# Editing a minibinder against the acyl-CoA thioester hydrolase YbgC

The target was the acyl-CoA thioester hydrolase YbgC from Bacillota.

Target sequence: MITIREKVRFVETDMMGVVHHSNYFRWFEMGRVEFLRQAGVLLLDLMADGILFPITDVSCQYRASAKFDDSILIEATLAELSKAKMIFTFRILREKDGALLATGRTQNVFADTQGKVIRLPEPYYGKLMIGLSRE

Starting binder sequence: MKKRRRRYRMLASELNPEREAQLDAHQHEHFMILAEFFPEGEFEVELVEDDAGNVDVSARVVRQ

Modelled complex:
């Protein structure tokens, strides 16, 4: 699991200072990318090798709204990994009181630049496996 | 505790003013975001809302 701290920006809020739910998917993406980076799987390296990871499934459970100037914690966990796919789970918490704002799940498949599903080659698979076992 | 379950199947390219007028604001926001994830594919969206206003949204690609 990795955790990112972010502060809610004014542009992410409506006229009443409440965060649009659409931002939670963006926060999920931030957590996923940071997990990959900390595992030593850099997006530029994947791109140079022609490896993409499109989403095939996404879900979100909205429970409470964040507001402007809240600090939030984005928790991202690699829940499942195979050579064909990866599944992340997420929690979005308000830092001040620990309130659960949302939970989520994404599934990515590994694909080439033509959209054909591929097996994730080394060293990427091995690096992600180490990040999975750190739980 | 009552849950309302709604399911939709559509192409991102089929969003238009008439169809969008049939969606509530919550559904519309989710469909626009999901269309960015599935720009050329068909996707299925499920919305589950309870009486407390909790909303569960899920989507998946239906066609390759």
């Amino acid at each position: 699991m990795i955790t990112i701290r972010e502060k809610v920006r004014f542009v992410e809020t409506d006229m009443m200072g409440v965060v649009h739910h659409s931002n939670y998917f963006r926060w999920f993406e931030m957590g996923r990318v940071e997990f990959l980076r900390q595992a030593g799987v850099l997006l530029l390296d994947l791109m140079a090798d022609g490896i993409l990871f499109p989403i095939t499934d996404v879900s979100c459970q909205y429970r409470a709204s964040a507001k402007f100037d809240d600090s939030i914690l984005i928790e991202a966990t690699l829940a499942e990994l195979s050579k064909a796919k990866m599944i992340f789970t997420f929690r979005i918490l308000r830092e001040k009181d620990g309130a659960l704002l949302a939970t989520g799940r994404t599934q990515n498949v590994f694909a080439d630049t033509q959209g054909k599903v591929i097996r994730l080659p080394e060293p990427y698979y091995g690096k992600l496996m180490i990040g999975l076992s750190r739980e | 505790m009552k849950k309302r379950r709604r399911r939709y199947r559509m192409l991102a390219s089929e969003l238009n003013p008439e169809r969008e007028a049939q969606l509530d604001a919550h559904q519309h926001e989710h469909f626009m975001i999901l269309a960015e994830f599935f720009p050329e594919g068909e996707f299925e969206v499920e919305l589950v809302e309870d009486d407390a206003g909790n909303v569960d949204v899920s989507a998946r690609v239906v066609r390759q």

All structures and binding outcomes here were computed, not measured.

## Proline in place of Asn54, tyrosine in place of Arg60

Both edits lay in the binder's third strand, where the starting design's uncertain placement left contacts undefined. Binding after the edits was predicted to be weaker. The mutant also lacked a reliable pose, so contacts offered no explanation, and it was dropped.

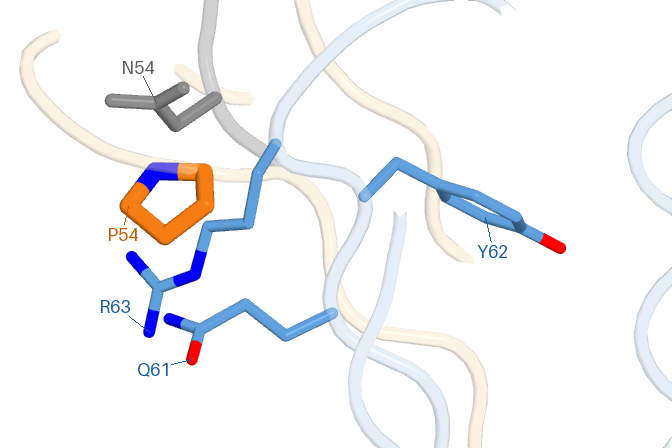
Proline in place of Asn54 near target Gln61, Tyr62 and Arg63, with the old side chain gray, the new one orange and target residues blue. Dashes in these pictures mark polar contacts in a single prediction; the discussion ignores those that don't recur across predictions.

## Aspartate in place of both Glu29 and Val55

Neither binder Glu29, in the second helix, nor Val55, in the third strand, had assignable contacts. After aspartate replaced both, the modelled binder likely bound more loosely. Its placement stayed uncertain, and the starting design was kept. Aspartate's poor fit in strands may have contributed.

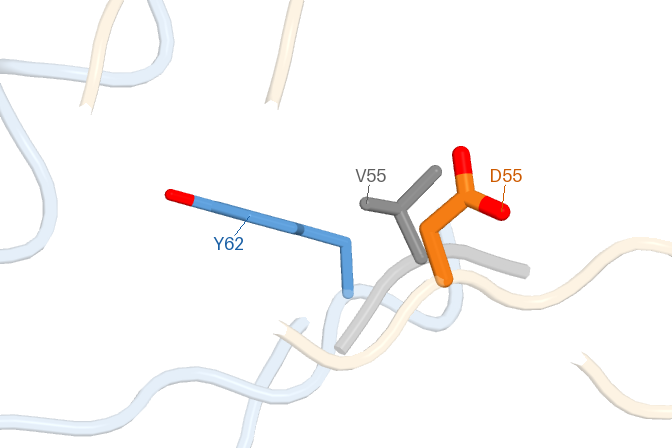
Aspartate in place of Val55, near target Tyr62.

## Serine in place of Val57, arginine in place of Gln64

These edits changed the binder's third strand and last residue, both without defined contacts. Versus the starting design, this mutant was probably the stronger binder in the prediction, and it became the best design so far.

A credible pose emerged, with binder Ser57 hydrogen-bonded backbone to backbone with target Cys60, as in paired β-strands. Binder Arg64 only grazed target Val117. Either edit could have been responsible.

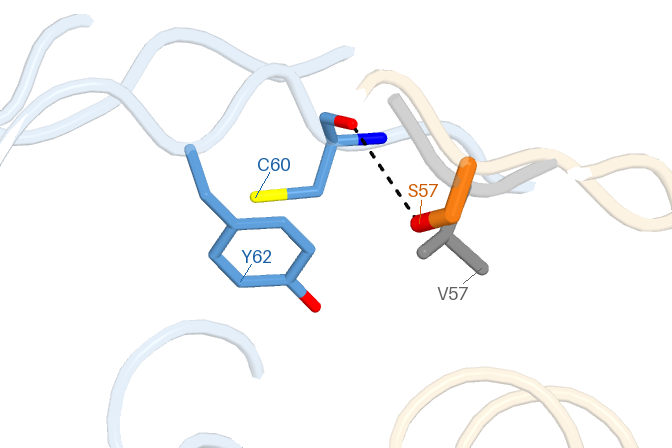
Serine in place of Val57, near target Cys60 and Tyr62.

## Valine in place of Ser57

This edit restored valine opposite target Cys60 while keeping binder Arg64. The modelled interface was plausibly less stable. The defined pose disappeared, so Arg64 alone was insufficient and serine stayed. Because the bond to the target used backbone atoms, serine's advantage may have come indirectly from its size or polarity.

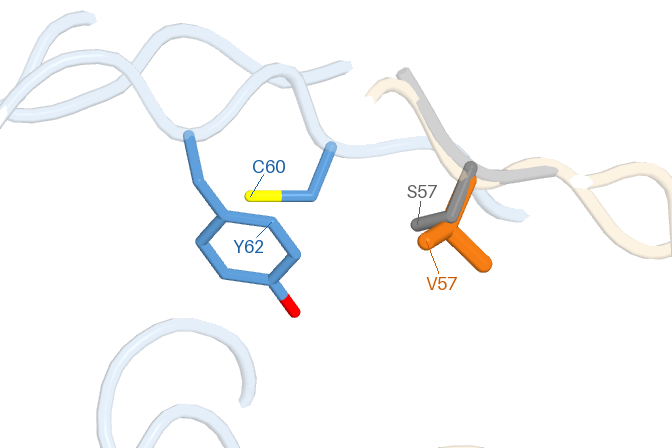
Valine in place of Ser57, near target Cys60 and Tyr62.

## Valine in place of Arg60

Arg60, in the binder's third strand, lay against target Asp57. According to the prediction, valine made the binder far worse at holding the target. No reliable pose remained, and arginine was kept. A long, positive side chain probably suited its acidic neighbour, although no salt bridge was seen.

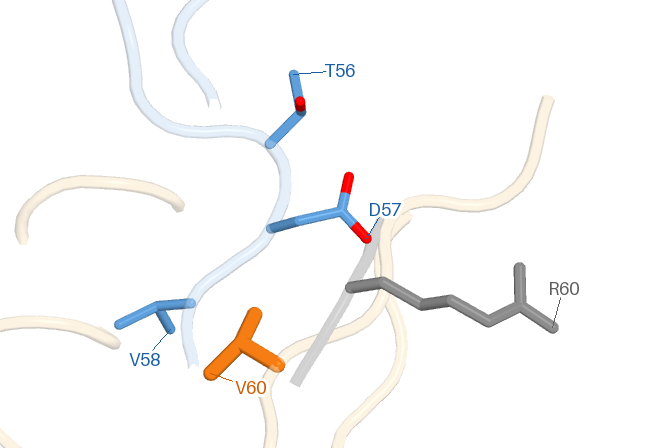
Valine in place of Arg60, overlaid on the earlier pose near target Thr56, Asp57 and Val58.

## Arginine in place of His26

His26, in the binder's second helix, rested against target His21 and Tyr62. In the arginine mutant, the predicted interaction was greatly strengthened, and the edit was carried forward.

Arginine touched the same partners, while binder Glu29 lost contact with target Phe25, so added contacts did not explain the gain. Arginine's reach and flat, charged tip may have fitted the two rings better.

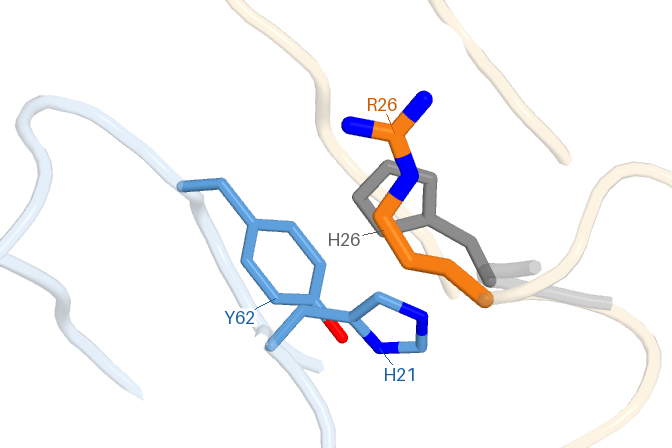
Arginine in place of His26, near target His21 and Tyr62.

## Asparagine in place of Arg26, tyrosine in place of Arg64

Binder Arg26 touched target His21 and Tyr62, and binder Arg64 brushed target Val117. Binding after the two edits was predicted to be much weaker, and neither was kept.

Asparagine hydrogen-bonded to target Tyr62 and met Phe25 but missed His21, while the new tyrosine reached target Thr56. Along the binder's helix, Glu29, His30 and Ile33 lost target Ser22, Ser59 and Ile55 respectively, with His30 taking up Ile55. The helix may have been seated less well.

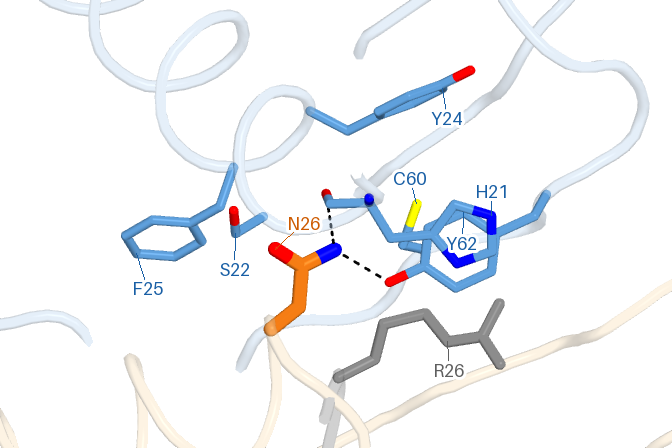
Asparagine in place of Arg26 near target His21, Phe25 and Tyr62, with the old binder overlaid on the new pose.

## Glutamate in place of Ala25

Ala25, in the binder's second helix, made only glancing contact with target His21. After this edit, the modelled binder likely bound far more loosely. Glutamate found no lasting partner, and alanine stayed. Added bulk or negative charge beside binder Arg26 may have been the cost.

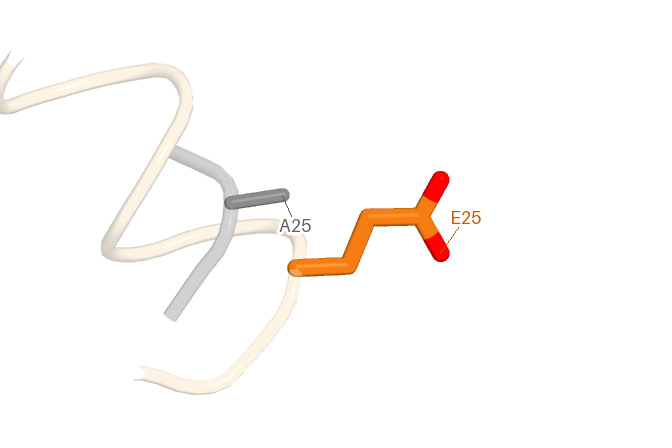
Glutamate in place of Ala25, with the old binder overlaid on the new pose.

## Tyrosine in place of Arg26, leucine in place of Ile33

On the binder's helix, Arg26 met target His21 and Tyr62, and Ile33 met target Phe25 and Ile55. Versus the best design so far, this mutant was predicted to be much the weaker binder, and it was dropped.

Tyrosine kept both of arginine's partners, whereas leucine kept only target Ile55. Either the missing charge or the reduced hydrophobic packing could have mattered.

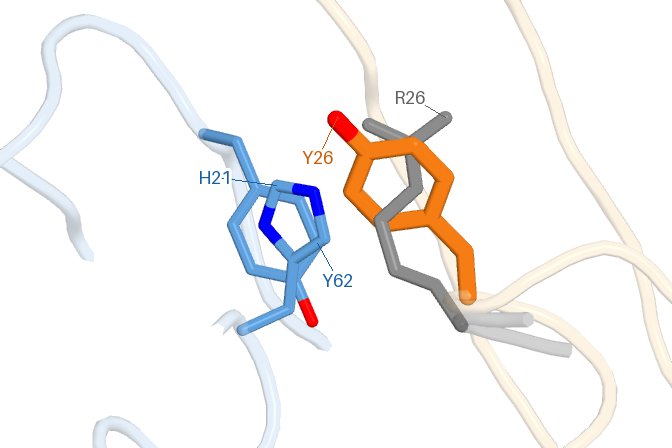
Tyrosine in place of Arg26, near target His21 and Tyr62.

## Tyrosine in place of Arg26, valine in place of Ser57

Binder Arg26 lay against target His21 and Tyr62, and binder Ser57 paired with target Cys60. The computed interface after both edits was plausibly far less stable, so neither was retained.

Those contacts all survived. Valine also touched target Tyr62, and binder His30 switched from target Ser59 to Tyr62. More packing around that ring apparently did not make up for what arginine or serine had supplied.

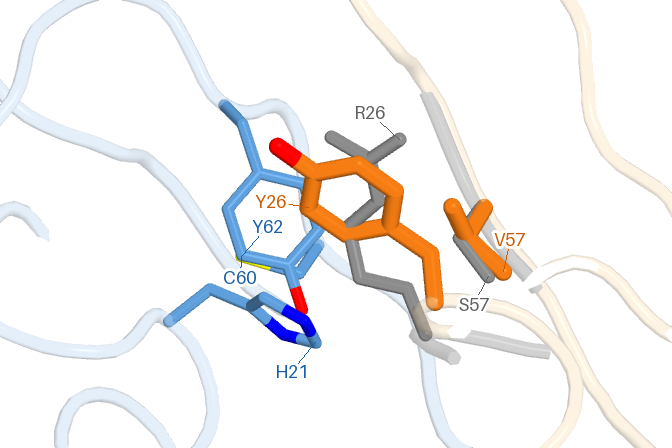
Valine in place of Ser57 and tyrosine in place of Arg26, near target His21, Cys60 and Tyr62.

## Methionine in place of both Phe37 and Asp56

Phe37, in the binder's second helix, rested on target Pro54. Asp56, in its third strand, touched target Gln61 and formed a salt bridge with target Arg63. According to the prediction, the methionines made the binder far worse at holding the target.

The mutant could not be placed reliably and was dropped. Losing the ring against proline, the charge pair, or both was the likely cause.

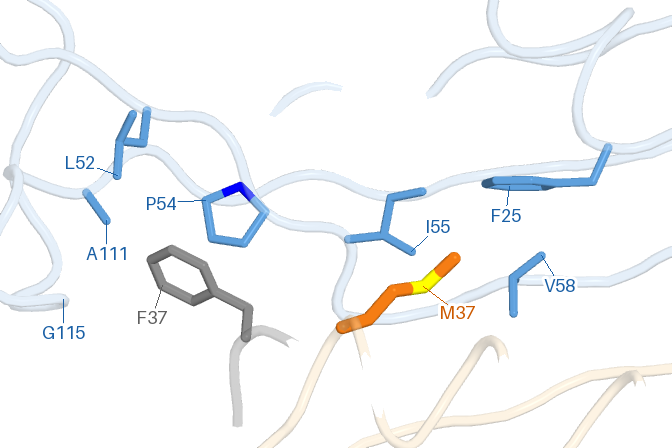
Methionine in place of Phe37, overlaid on the earlier pose near target Phe25, Pro54 and Ile55.

## Serine in place of Arg26, lysine in place of Glu29

Binder Arg26 contacted target His21 and Tyr62, and Glu29, a helical turn along, contacted target Ser22. In this mutant, the predicted interaction was greatly weakened, and both edits were discarded.

Serine touched target Ser22 and Tyr62 but not His21, and binder His30 lost target Ser59. Lysine stayed against target Ser22 and added a hydrogen bond to its backbone. Removing arginine may have outweighed that bond, though the charge reversal could also have hurt.

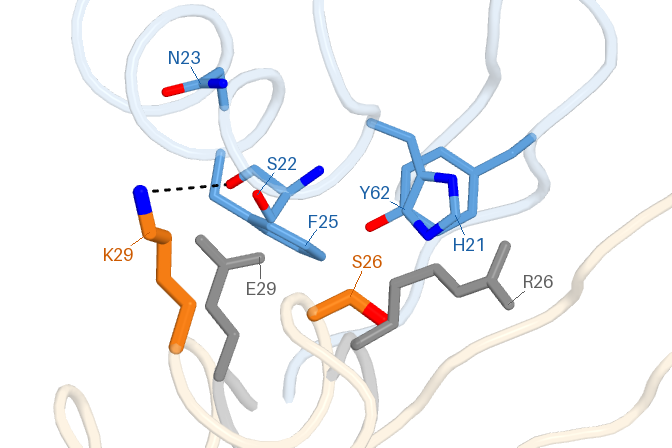
Serine in place of Arg26 and lysine in place of Glu29, near target His21, Ser22 and Tyr62.

## Alanine in place of His30, glycine in place of Val45

His30, on the binder's helix, touched target Val58 and Ser59, while Val45, in its second strand, had no lasting target contact. Binding after the edits was predicted to be stronger, and both were carried forward.

Alanine met target Phe25, binder Glu29 regained that ring, and binder Phe37 reached target Ile55. Glycine made no persistent contact. A smaller residue at position 30 may have let the helix settle closer, but neither edit was tested alone.

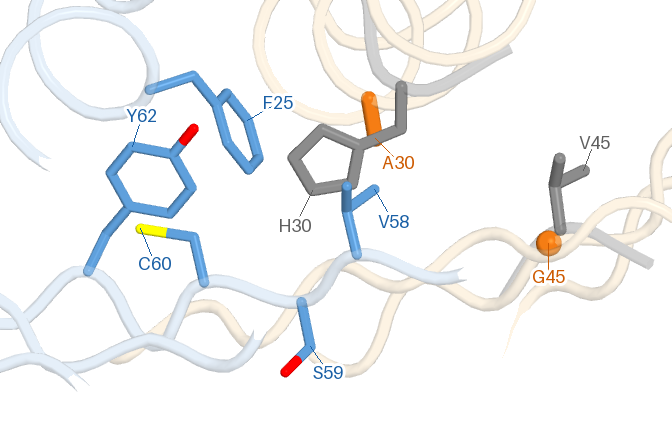
Alanine in place of His30 and glycine in place of Val45, with target Phe25, Val58 and Ser59.

## Proline in place of Leu11, leucine in place of Ile33

Leu11, in the binder's first strand, had no regular target partner, whereas binder Ile33 sat against target Phe25, Ile55 and Val58. After both edits, the modelled binder likely bound about as before, and the best design so far stood.

The new leucine kept all those partners, proline gained none, and binder Phe37 lost target Ile55. This tolerance suggested that tyrosine had been the costlier edit when paired with Leu33 earlier, although the background differed.

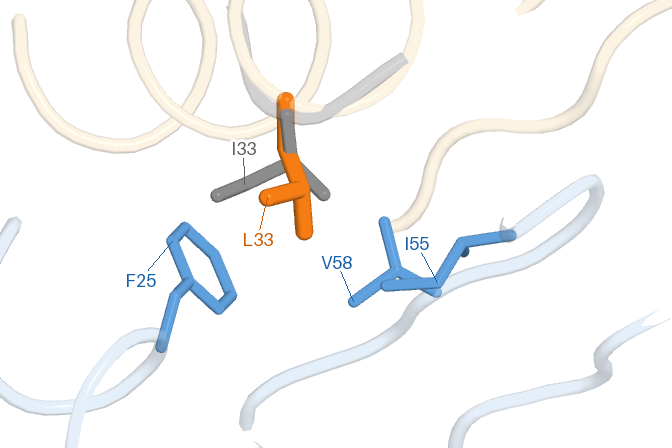
Leucine in place of Ile33, near target Phe25, Ile55 and Val58.

## Phenylalanine in place of Val55, threonine in place of Ser58

In the binder's third strand, Val55 leaned on target Tyr62 and made backbone hydrogen bonds to it and Arg63. Binder Ser58 touched target Ser59. Versus the best design so far, this mutant was probably the weaker binder in the prediction, and it was dropped.

The strand contacts held, but binder Arg26, Glu29 and Phe37 lost target Tyr62, Phe25 and Ile55 respectively. Extra bulk on the strand may have displaced the helix.

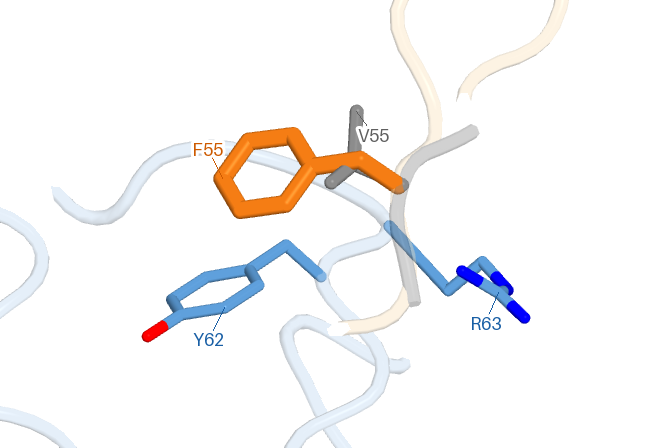
Phenylalanine in place of Val55, near target Tyr62 and Arg63.

## Methionine in place of Ala59, isoleucine in place of Arg64

Ala59, in the binder's third strand, paired its backbone with target Val58, and binder Arg64 skimmed target Val109 and Val117. The modelled interface after these edits was plausibly less stable, and neither was kept.

Methionine preserved the backbone bond, while isoleucine had no lasting contact. Binder Ala30 lost target Phe25 and binder Phe37 lost target Ile55, perhaps because methionine crowded the helix.

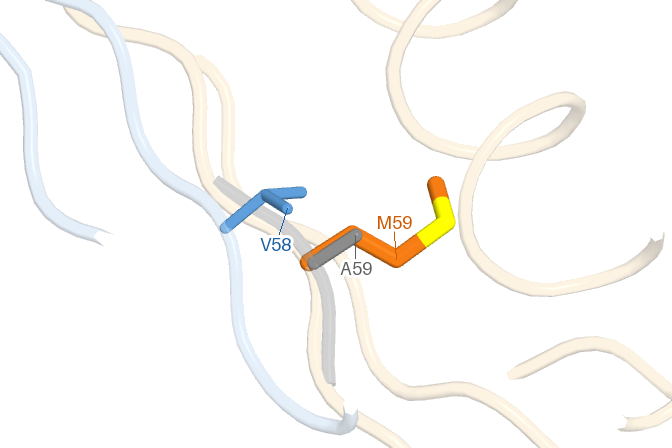
Methionine in place of Ala59, near target Val58.

## The final design and what the predictions favored

The best design carried Arg26, Ala30, Gly45, Ser57 and Arg64. It had a confidently modelled interface and was predicted to bind far better than the start.

Final sequence: MKKRRRRYRMLASELNPEREAQLDARQHEAFMILAEFFPEGEFEGELVEDDAGNVDSSARVVRR

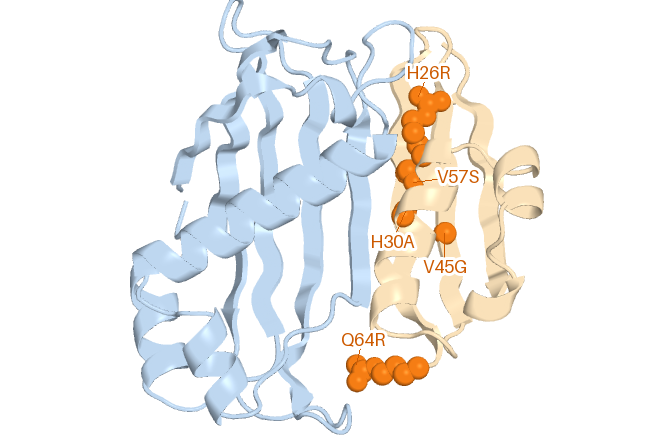
The final complex, with the target pale blue, the binder pale orange and side chains that differ from the start as orange spheres.

The predictions favored a binder strand paired along the target's Thr56 to Tyr62 strand through the backbones of binder Val55, Ser57, Ala59 and Val61. Serine was preferred over valine at position 57. Complementary charges flanked the pairing, with binder Asp56 at target Arg63 and binder Arg60 at target Asp57.

On the adjoining binder helix, they favored arginine at 26 against target His21 and Tyr62, alanine over glutamate at 25, and probably a small residue at 30. Hydrophobic binder Ile33, Leu34 and Phe37, with Phe38 in the following loop, together covered target Phe25, Pro54, Ile55, Thr56 and Val58. Leucine appeared acceptable at 33.

Mutants that gave up binder Arg26, Arg60, or Phe37 and Asp56 together were strongly disfavored. Bulkier residues at binder positions 55, 58 and 59 also looked worth avoiding, although they were tried only in pairs of edits.